The target is the YgiT-type zinc finger protein from Peptococcaceae.

Target sequence: MTEGELLLLHTKAAREERGISAVIRQAVAEYQPMTPEPEHCMQCDEDENGIEREPELMVPIWHDDERTLDVNGVKHTITITGIPAQKCPRCGDVTFSLDLMCEIEKAELRMVNHFMRYNKEWPEKISIEELSRLMDK

Starting minibinder sequence: NADTIIMKDGKPYLYYKKIDSLELVKALYSRSKKYSYPLVLARDKNGRKYRFLYDGYNFIPIR

A model of the two together, with the target as the first chain:
């Protein structure tokens, strides 16, 4: 965050008579992300014989990612929903932001600890928003 | 000769093979079986794009 952006944040918070963290939380909750520019598929630049071809243009999607977790010898299958990704319509490859996947891995660990600590029933699906709330507990 | 990541004005740059710095645009995780390492997209000052695999040690160029 730049110094100018910080001044603007304090100005808006003061106008509303709130702390800056309350303004930030509201802004994050209300922001609707733009659809990204499509990427070219990194898997489709060659055919089966290794001959170069024009790679396919990927399609931005919201992906549901199924995971199997082994916790104390018990396997739990859970789907994390609402992950931004791009998918190749030709080969089916799905790519994700590495930074986001690292953050999702952290949230997954918090989720596992939460369900084990409170001996709760494991859901079949959990959204990014639900994971975000678990991270805050 | 080691490849180096340097932060400039809050943006990451890769000094690959001691050539001019490449702005790191994004790092991707792929479900493809073709590559088992993270994919890194970078670009030079002219907008030319470069693609790498990062194996934990080296940035390995790909097409």

None of these binders has been made or assayed; all structures and effects on binding are computed.

## Step 1: Positions 27 and 39

The binder edits p.Ala27Ile in strand 3 and p.Leu39Ile in strand 4 together reduce predicted binding, so the starting design remains the parent, the best design so far. In the parent, Ala27 packs against target Leu98 and hydrogen-bonds to it backbone to backbone, while Leu39 rests on target Met42. The variant cannot be placed reliably. A branched side chain at position 27 may crowd the paired backbones, but neither edit is isolated.

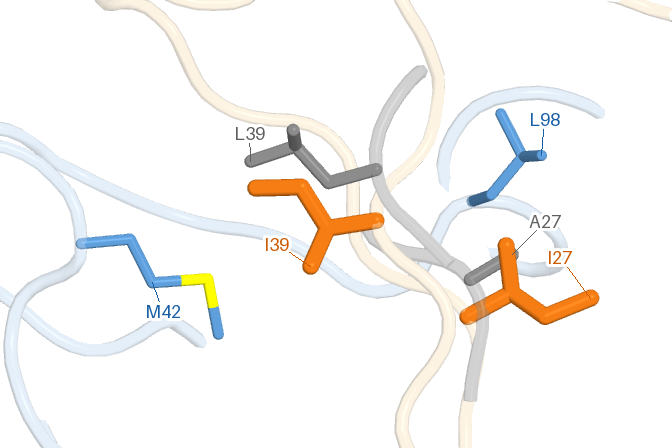
Edits p.Ala27Ile and p.Leu39Ile near target Met42 and Leu98, with old side chains in gray, new ones in orange and target residues in blue. The close-ups each come from a single predicted structure, whose polar contacts are dashed; a bond that most other predictions lack is treated as absent in the text.

## Step 2: Position 35

With the loop edit p.Tyr35Phe, predicted binding is essentially unchanged, and the parent is kept. Both rings lie against target Gln43, which suggests that the tyrosine hydroxyl contributes little. A new contact between binder Arg63 and target Glu46 brings no evident benefit.

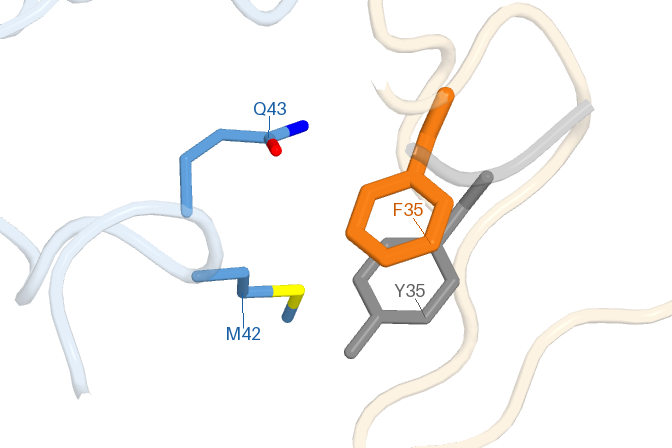
Edit p.Tyr35Phe beside target Met42 and Gln43.

## Step 3: Position 28

The calculation disfavors p.Leu28Phe in strand 3, and the edit is dropped. The parent's leucine only grazes target Phe96, Ser97 and Leu98. A rigid, larger ring may fit this site poorly, although the variant yields no dependable model in which to check.

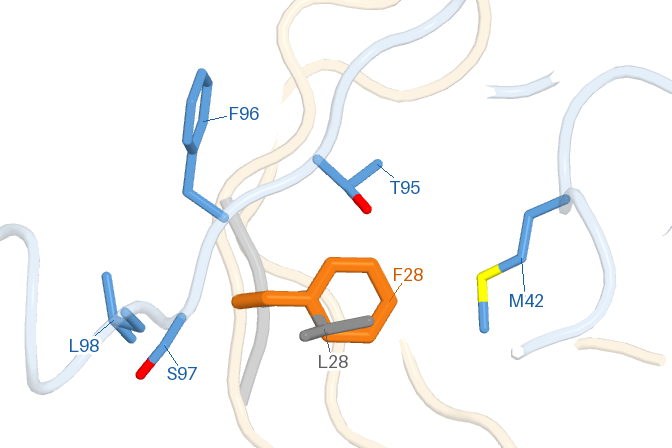
Edit p.Leu28Phe with target Met42, Thr95, Phe96, Ser97 and Leu98.

## Step 4: Position 31

The edit p.Arg31His, in the loop after strand 3, is predicted to destabilize the complex and is not retained. The arginine forms a salt bridge with target Asp65, packs against target Phe96 and hydrogen-bonds through its backbone to target Asp93 and Val94, though it lies near the like charge of target Arg67. The histidine variant's placement is uncertain, so which interactions it loses is unknown.

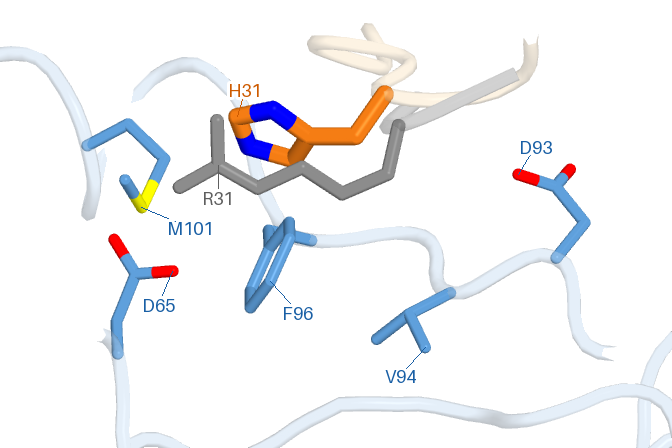
Edit p.Arg31His overlaid on the parent's pose, with target Asp65, Asp93, Val94, Phe96 and Met101.

## Step 5: Position 19

Predicted binding stays about the same after p.Ile19Thr, and the parent stands. Neither side chain at this loop position keeps contact with the target, consistent with tolerance of a more polar residue. Binder Arg63 again gains a contact with target Glu46, without apparent effect.

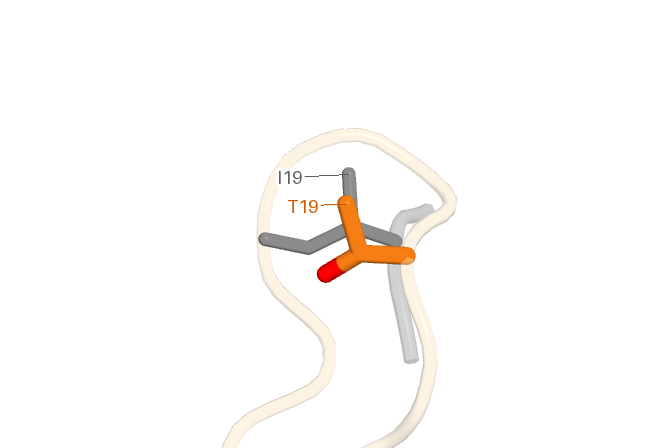
Edit p.Ile19Thr, with no target residue near enough to draw.

## Step 6: Positions 24 and 28

Together, p.Leu24Pro and p.Leu28His in strand 3 improve predicted binding, and this variant becomes the parent. Position 24 has no lasting target contact before or after. His28, however, hydrogen-bonds to target Glu39 and packs against target Met42, using a polar ring where leucine made only glancing contacts.

The binder also shifts, bringing its Ile5, Met7 and Val40 onto target Leu98. Binder Arg31 gives up its backbone bond to target Val94 and its packing on target Phe96, and binder Ser32 no longer packs against target Gln43. The new hydrogen bond and hydrophobic contacts plausibly outweigh these losses, but the gain cannot be assigned to either edit alone.

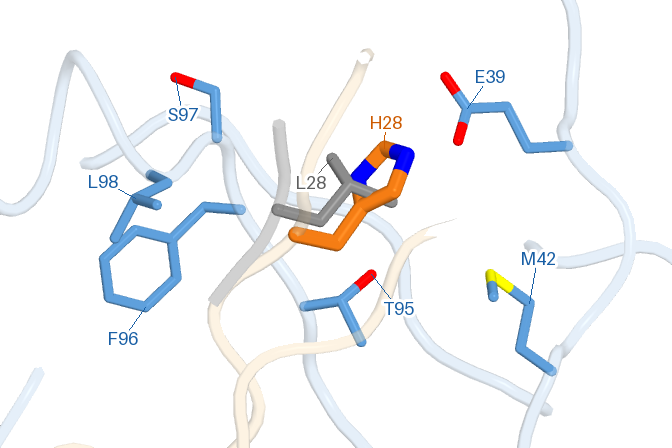
Edit p.Leu28His with target Glu39, Met42 and Thr95 through Leu98.

## Step 7: Positions 31 and 51

Combining p.Arg31Ile with p.Arg51Asn leaves predicted binding about level, and neither is carried forward. Ile31 packs against target His63, Val94 and Phe96 and restores the backbone bond to Val94, at the cost of the salt bridge to target Asp65. In strand 5, Asn51 loses the arginine's marginal contact with target Met42, while elsewhere binder Met7 reaches target Cys102. The gains and losses appear to cancel.

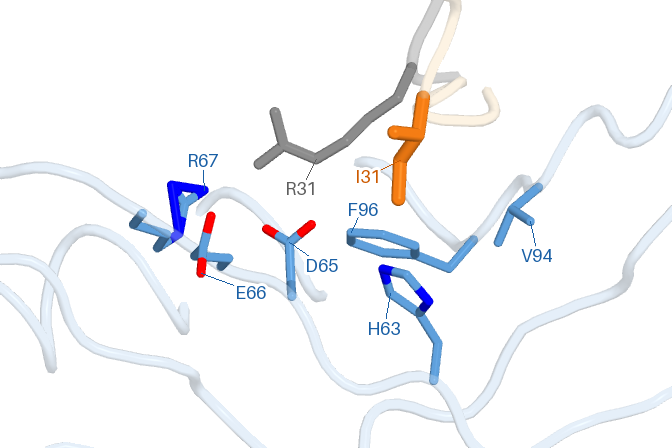
Edit p.Arg31Ile among target His63, Asp65, Arg67, Val94 and Phe96.

## Step 8: Position 59

The calculation is indifferent to p.Phe59Tyr in strand 6, so phenylalanine stays. Either aromatic ring packs against target Leu98, and the added hydroxyl seems to be accommodated without adding anything useful.

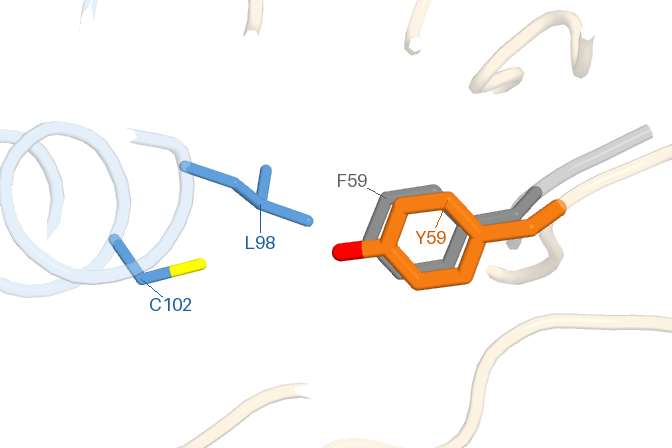
Edit p.Phe59Tyr near target Leu98 and Cys102.

## Step 9: Positions 27 and 59

The pair p.Ala27Ser and p.Phe59His greatly reduces predicted binding and is discarded. Both original side chains touch target Leu98, and both replacements are more polar. Poorer hydrophobic cover for that leucine is a reasonable inference, but the variant has no reliable pose and the two effects cannot be separated.

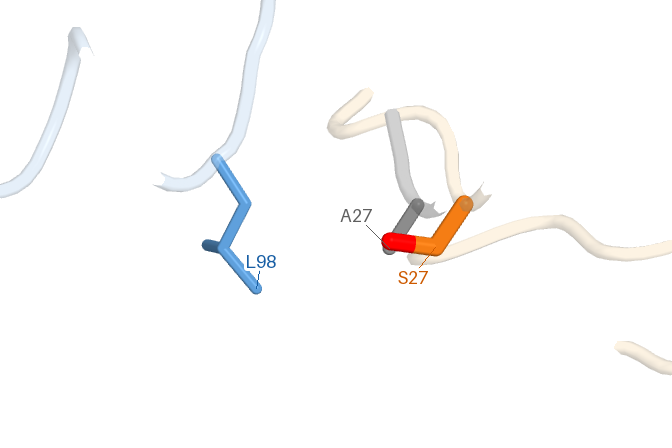
Edit p.Ala27Ser beside target Leu98.

## Step 10: Position 43

In strand 4, p.Arg43Lys is disfavored by the calculation, and arginine is kept. Lysine still packs against target Met42 but loses the salt bridge to target Asp45. Binder Ala27 also loses its backbone bond and packing with target Leu98, and binder Lys49 stops packing on target Met42, although binder Arg31 regains its backbone bond to target Val94. Positive charge alone seems insufficient here; arginine's longer reach and broad guanidinium group may be needed.

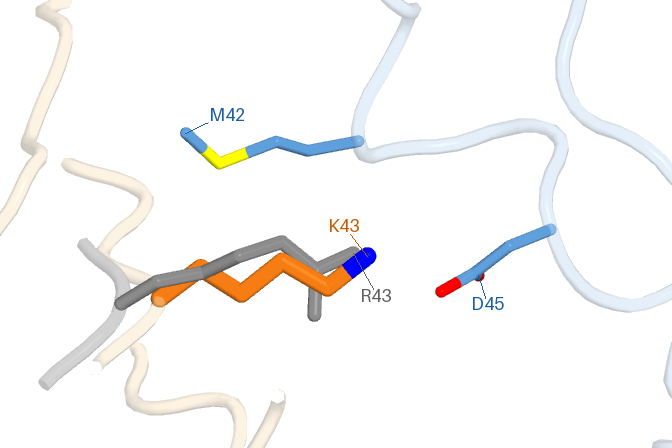
Edit p.Arg43Lys with target Met42 and Asp45.

## Step 11: Position 31

Under p.Arg31Leu, predicted binding is effectively unchanged, and the edit is set aside. Like isoleucine, leucine packs against target His63, Val94 and Phe96 and recovers the backbone bond to Val94. This single edit suggests that those contacts, with relief of the repulsion from target Arg67, roughly repay the lost salt bridge to target Asp65.

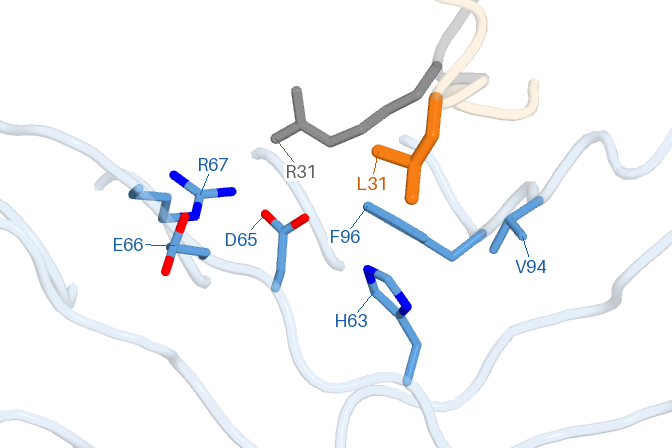
Edit p.Arg31Leu among target His63, Asp65, Arg67, Val94 and Phe96.

## Step 12: Positions 27 and 41

The edits p.Ala27Gly and p.Leu41Val are jointly predicted to destabilize the complex, leaving the parent in place. Gly27 keeps the backbone bond to target Leu98 but has no methyl group to pack against it. In strand 4, the shorter Val41 retains target Met42 and loses target Gln43. Binder Lys49 also stops packing on target Met42. Thinner packing may explain the result, despite new contacts from binder Met7 and Pro12 to target Cys102 and Leu98, respectively.

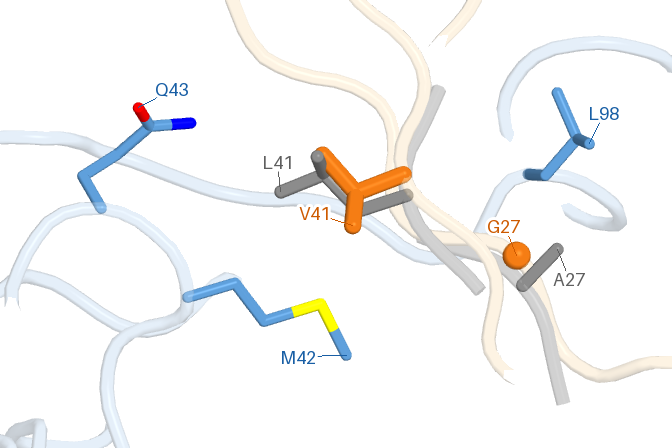
Edits p.Ala27Gly and p.Leu41Val with target Met42, Gln43 and Leu98.

## Step 13: Position 50

The calculation favors p.Tyr50Gln in strand 5, and the edit joins the parent. Neither tyrosine nor glutamine makes a persistent contact with the target, so the contacts do not explain the improvement.

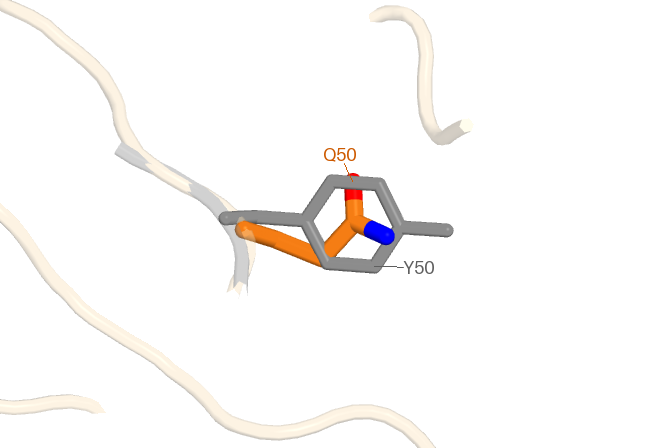
Edit p.Tyr50Gln, with no target residue within drawing range.

## Step 14: Position 28

With p.His28Trp, predicted binding is sharply reduced, and histidine is retained. Tryptophan packs against target Met42 and Thr95 but lacks the hydrogen bond to target Glu39. Binder Ser30 loses its packing on target Thr95, as does binder Leu41 on target Gln43. Taken with the earlier phenylalanine variant, this suggests that a compact polar ring suits the site better than a bulky hydrophobic one.

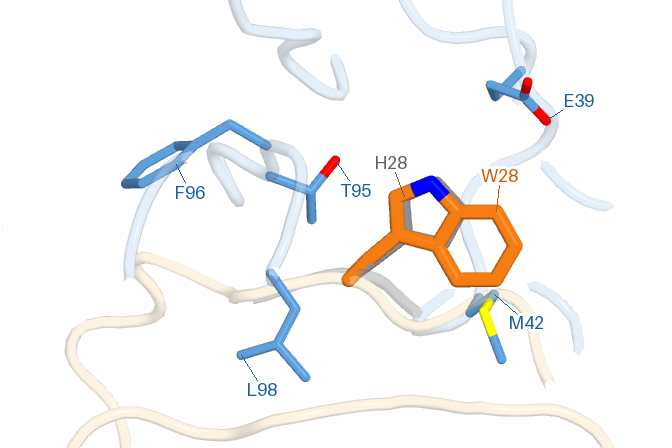
Edit p.His28Trp with target Glu39, Met42, Thr95, Phe96 and Leu98.

## Step 15: Position 59

The edit p.Phe59Val reduces predicted binding and is not adopted. Valine appears too short to maintain the contact with target Leu98 that phenylalanine and tyrosine both make. Elsewhere, binder Ser30 exchanges packing on target Thr95 for a hydrogen bond to target Asp93.

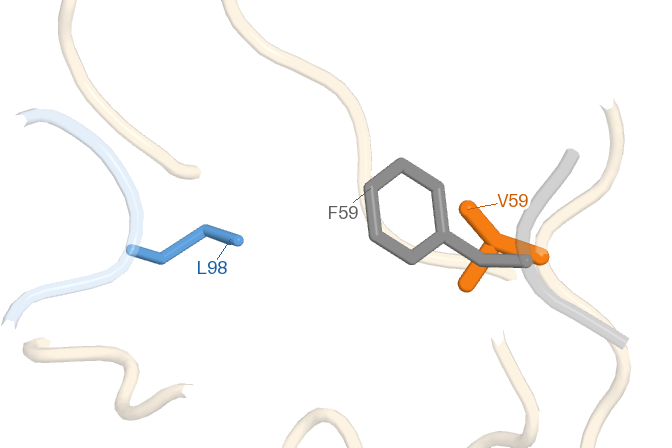
Edit p.Phe59Val shown with target Leu98.

## Step 16: Position 31

The edit p.Arg31Pro is predicted to stabilize the complex greatly, and the variant becomes the parent. Proline packs against target Asp65 and Phe96, giving up the salt bridge but removing the positive charge near target Arg67. Binder Tyr54 gains contact with target Met101, and binder Ser30 trades target Thr95 for a hydrogen bond to target Asp93.

Charge removal alone is an unlikely explanation, since leucine and isoleucine also achieve it without benefit. Proline's ring restricts the backbone, and may hold the loop after strand 3 in a shape suited to the target.

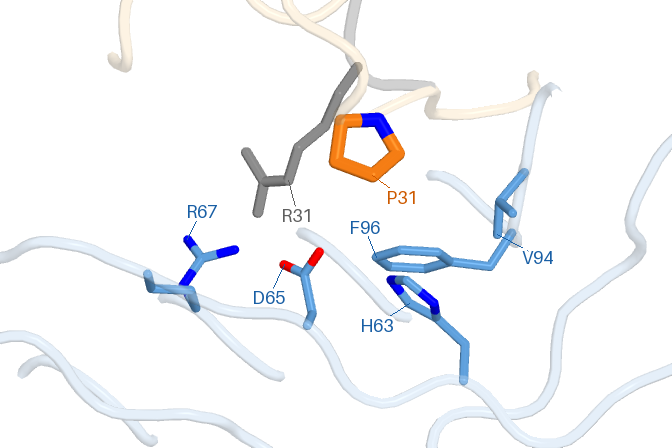
Edit p.Arg31Pro among target His63, Asp65, Arg67, Val94 and Phe96.

## Step 17: Positions 26 and 59

The combination of p.Lys26Arg and p.Phe59His is strongly disfavored by the calculation and is dropped. In the parent, Lys26 on strand 3 forms a salt bridge with target Glu39, and Phe59 covers target Leu98. No trustworthy arrangement emerges for the variant. His59 is shared with step 9, which casts suspicion on a polar ring there, but it is never tried alone.

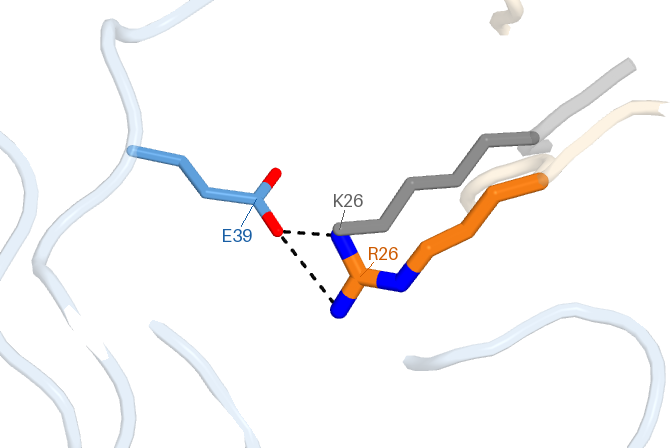
Edit p.Lys26Arg beside target Glu39.

## Step 18: Position 42

In strand 4, p.Ala42Pro causes a large reduction in predicted binding, so alanine stays. Binder Ala42 only brushes target Met42, and the variant cannot be positioned with confidence. Proline lacks an amide hydrogen and fits poorly within a β-strand, so it may disturb the segment carrying binder Leu41 and Arg43.

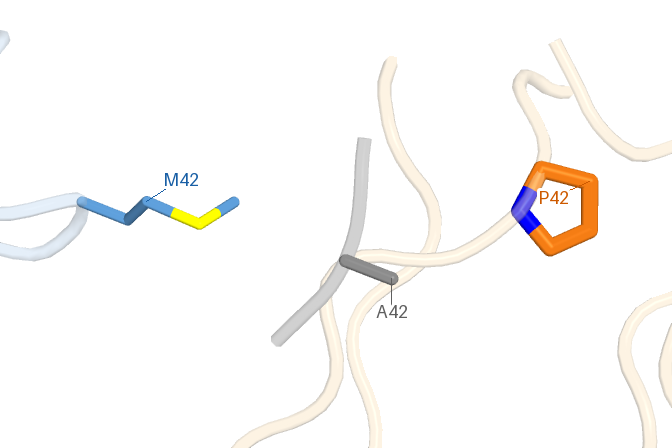
Edit p.Ala42Pro overlaid on the parent's pose, with target Met42.

## Step 19: Positions 42 and 59

Together, p.Ala42Lys and p.Phe59Leu are predicted to destabilize the complex severely, and neither is kept. Lys42, like alanine, scarcely meets target Met42, while Leu59 loses the contact with target Leu98. The binder shifts, withdrawing its Ile5 and Met7 from that leucine and Met7 from target Cys102. Binder Lys11 gains a salt bridge to target Glu103, and target Leu98 now packs against binder Pro12 and pairs with the backbone of binder Val25. These contacts apparently fail to replace the original hydrophobic cluster, though each edit's share is unresolved.

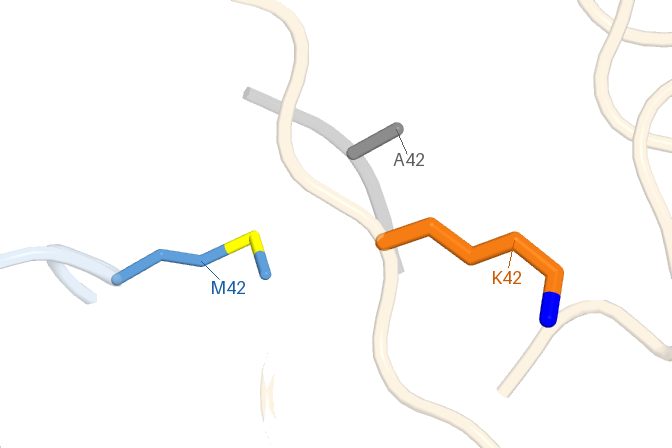
Edit p.Ala42Lys near target Met42.

## The resulting design

The best design overall comes from step 16 and carries p.Leu24Pro, p.Leu28His, p.Arg31Pro and p.Tyr50Gln. Its predicted binding is greatly improved over the start, and its interface is modelled with confidence.

Final sequence: NADTIIMKDGKPYLYYKKIDSLEPVKAHYSPSKKYSYPLVLARDKNGRKQRFLYDGYNFIPIR

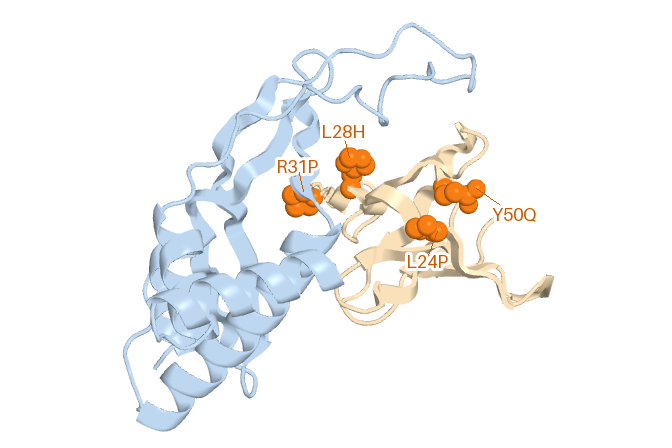
The final complex, with the target in pale blue, the binder in pale orange and side chains that differ from the start as orange spheres.

The predictions favor a binder strand that pairs with the target backbone, through binder Ala27 and Tyr29 opposite target Leu98 and Phe96. Hydrophobic side chains surround target Leu98, with binder Ile5, Met7, Val40 and Phe59 joining those two residues. Position 59 does best with phenylalanine or tyrosine. Alanine appears preferable at 27, although every alternative comes with a second edit.

Along the target loop, the favored binder combines packing and polar contacts. Its His28, Leu41, Arg43 and Lys49 gather around target Met42; its Lys26 and His28 engage target Glu39; and its Arg43 and Lys49 form salt bridges with target Asp45. Elsewhere, proline is clearly preferred at binder position 31, while binder Ser30 and Tyr54 hydrogen-bond to target Asp93 and Glu105, respectively.

In the binder, the predictions argue against bulky hydrophobic rings at 28, histidine at 31, proline at 42, lysine at 43 and valine at 59. Less certainly, because the evidence comes from paired edits, they also discourage shortening Leu41 or placing other small or polar side chains against target Leu98.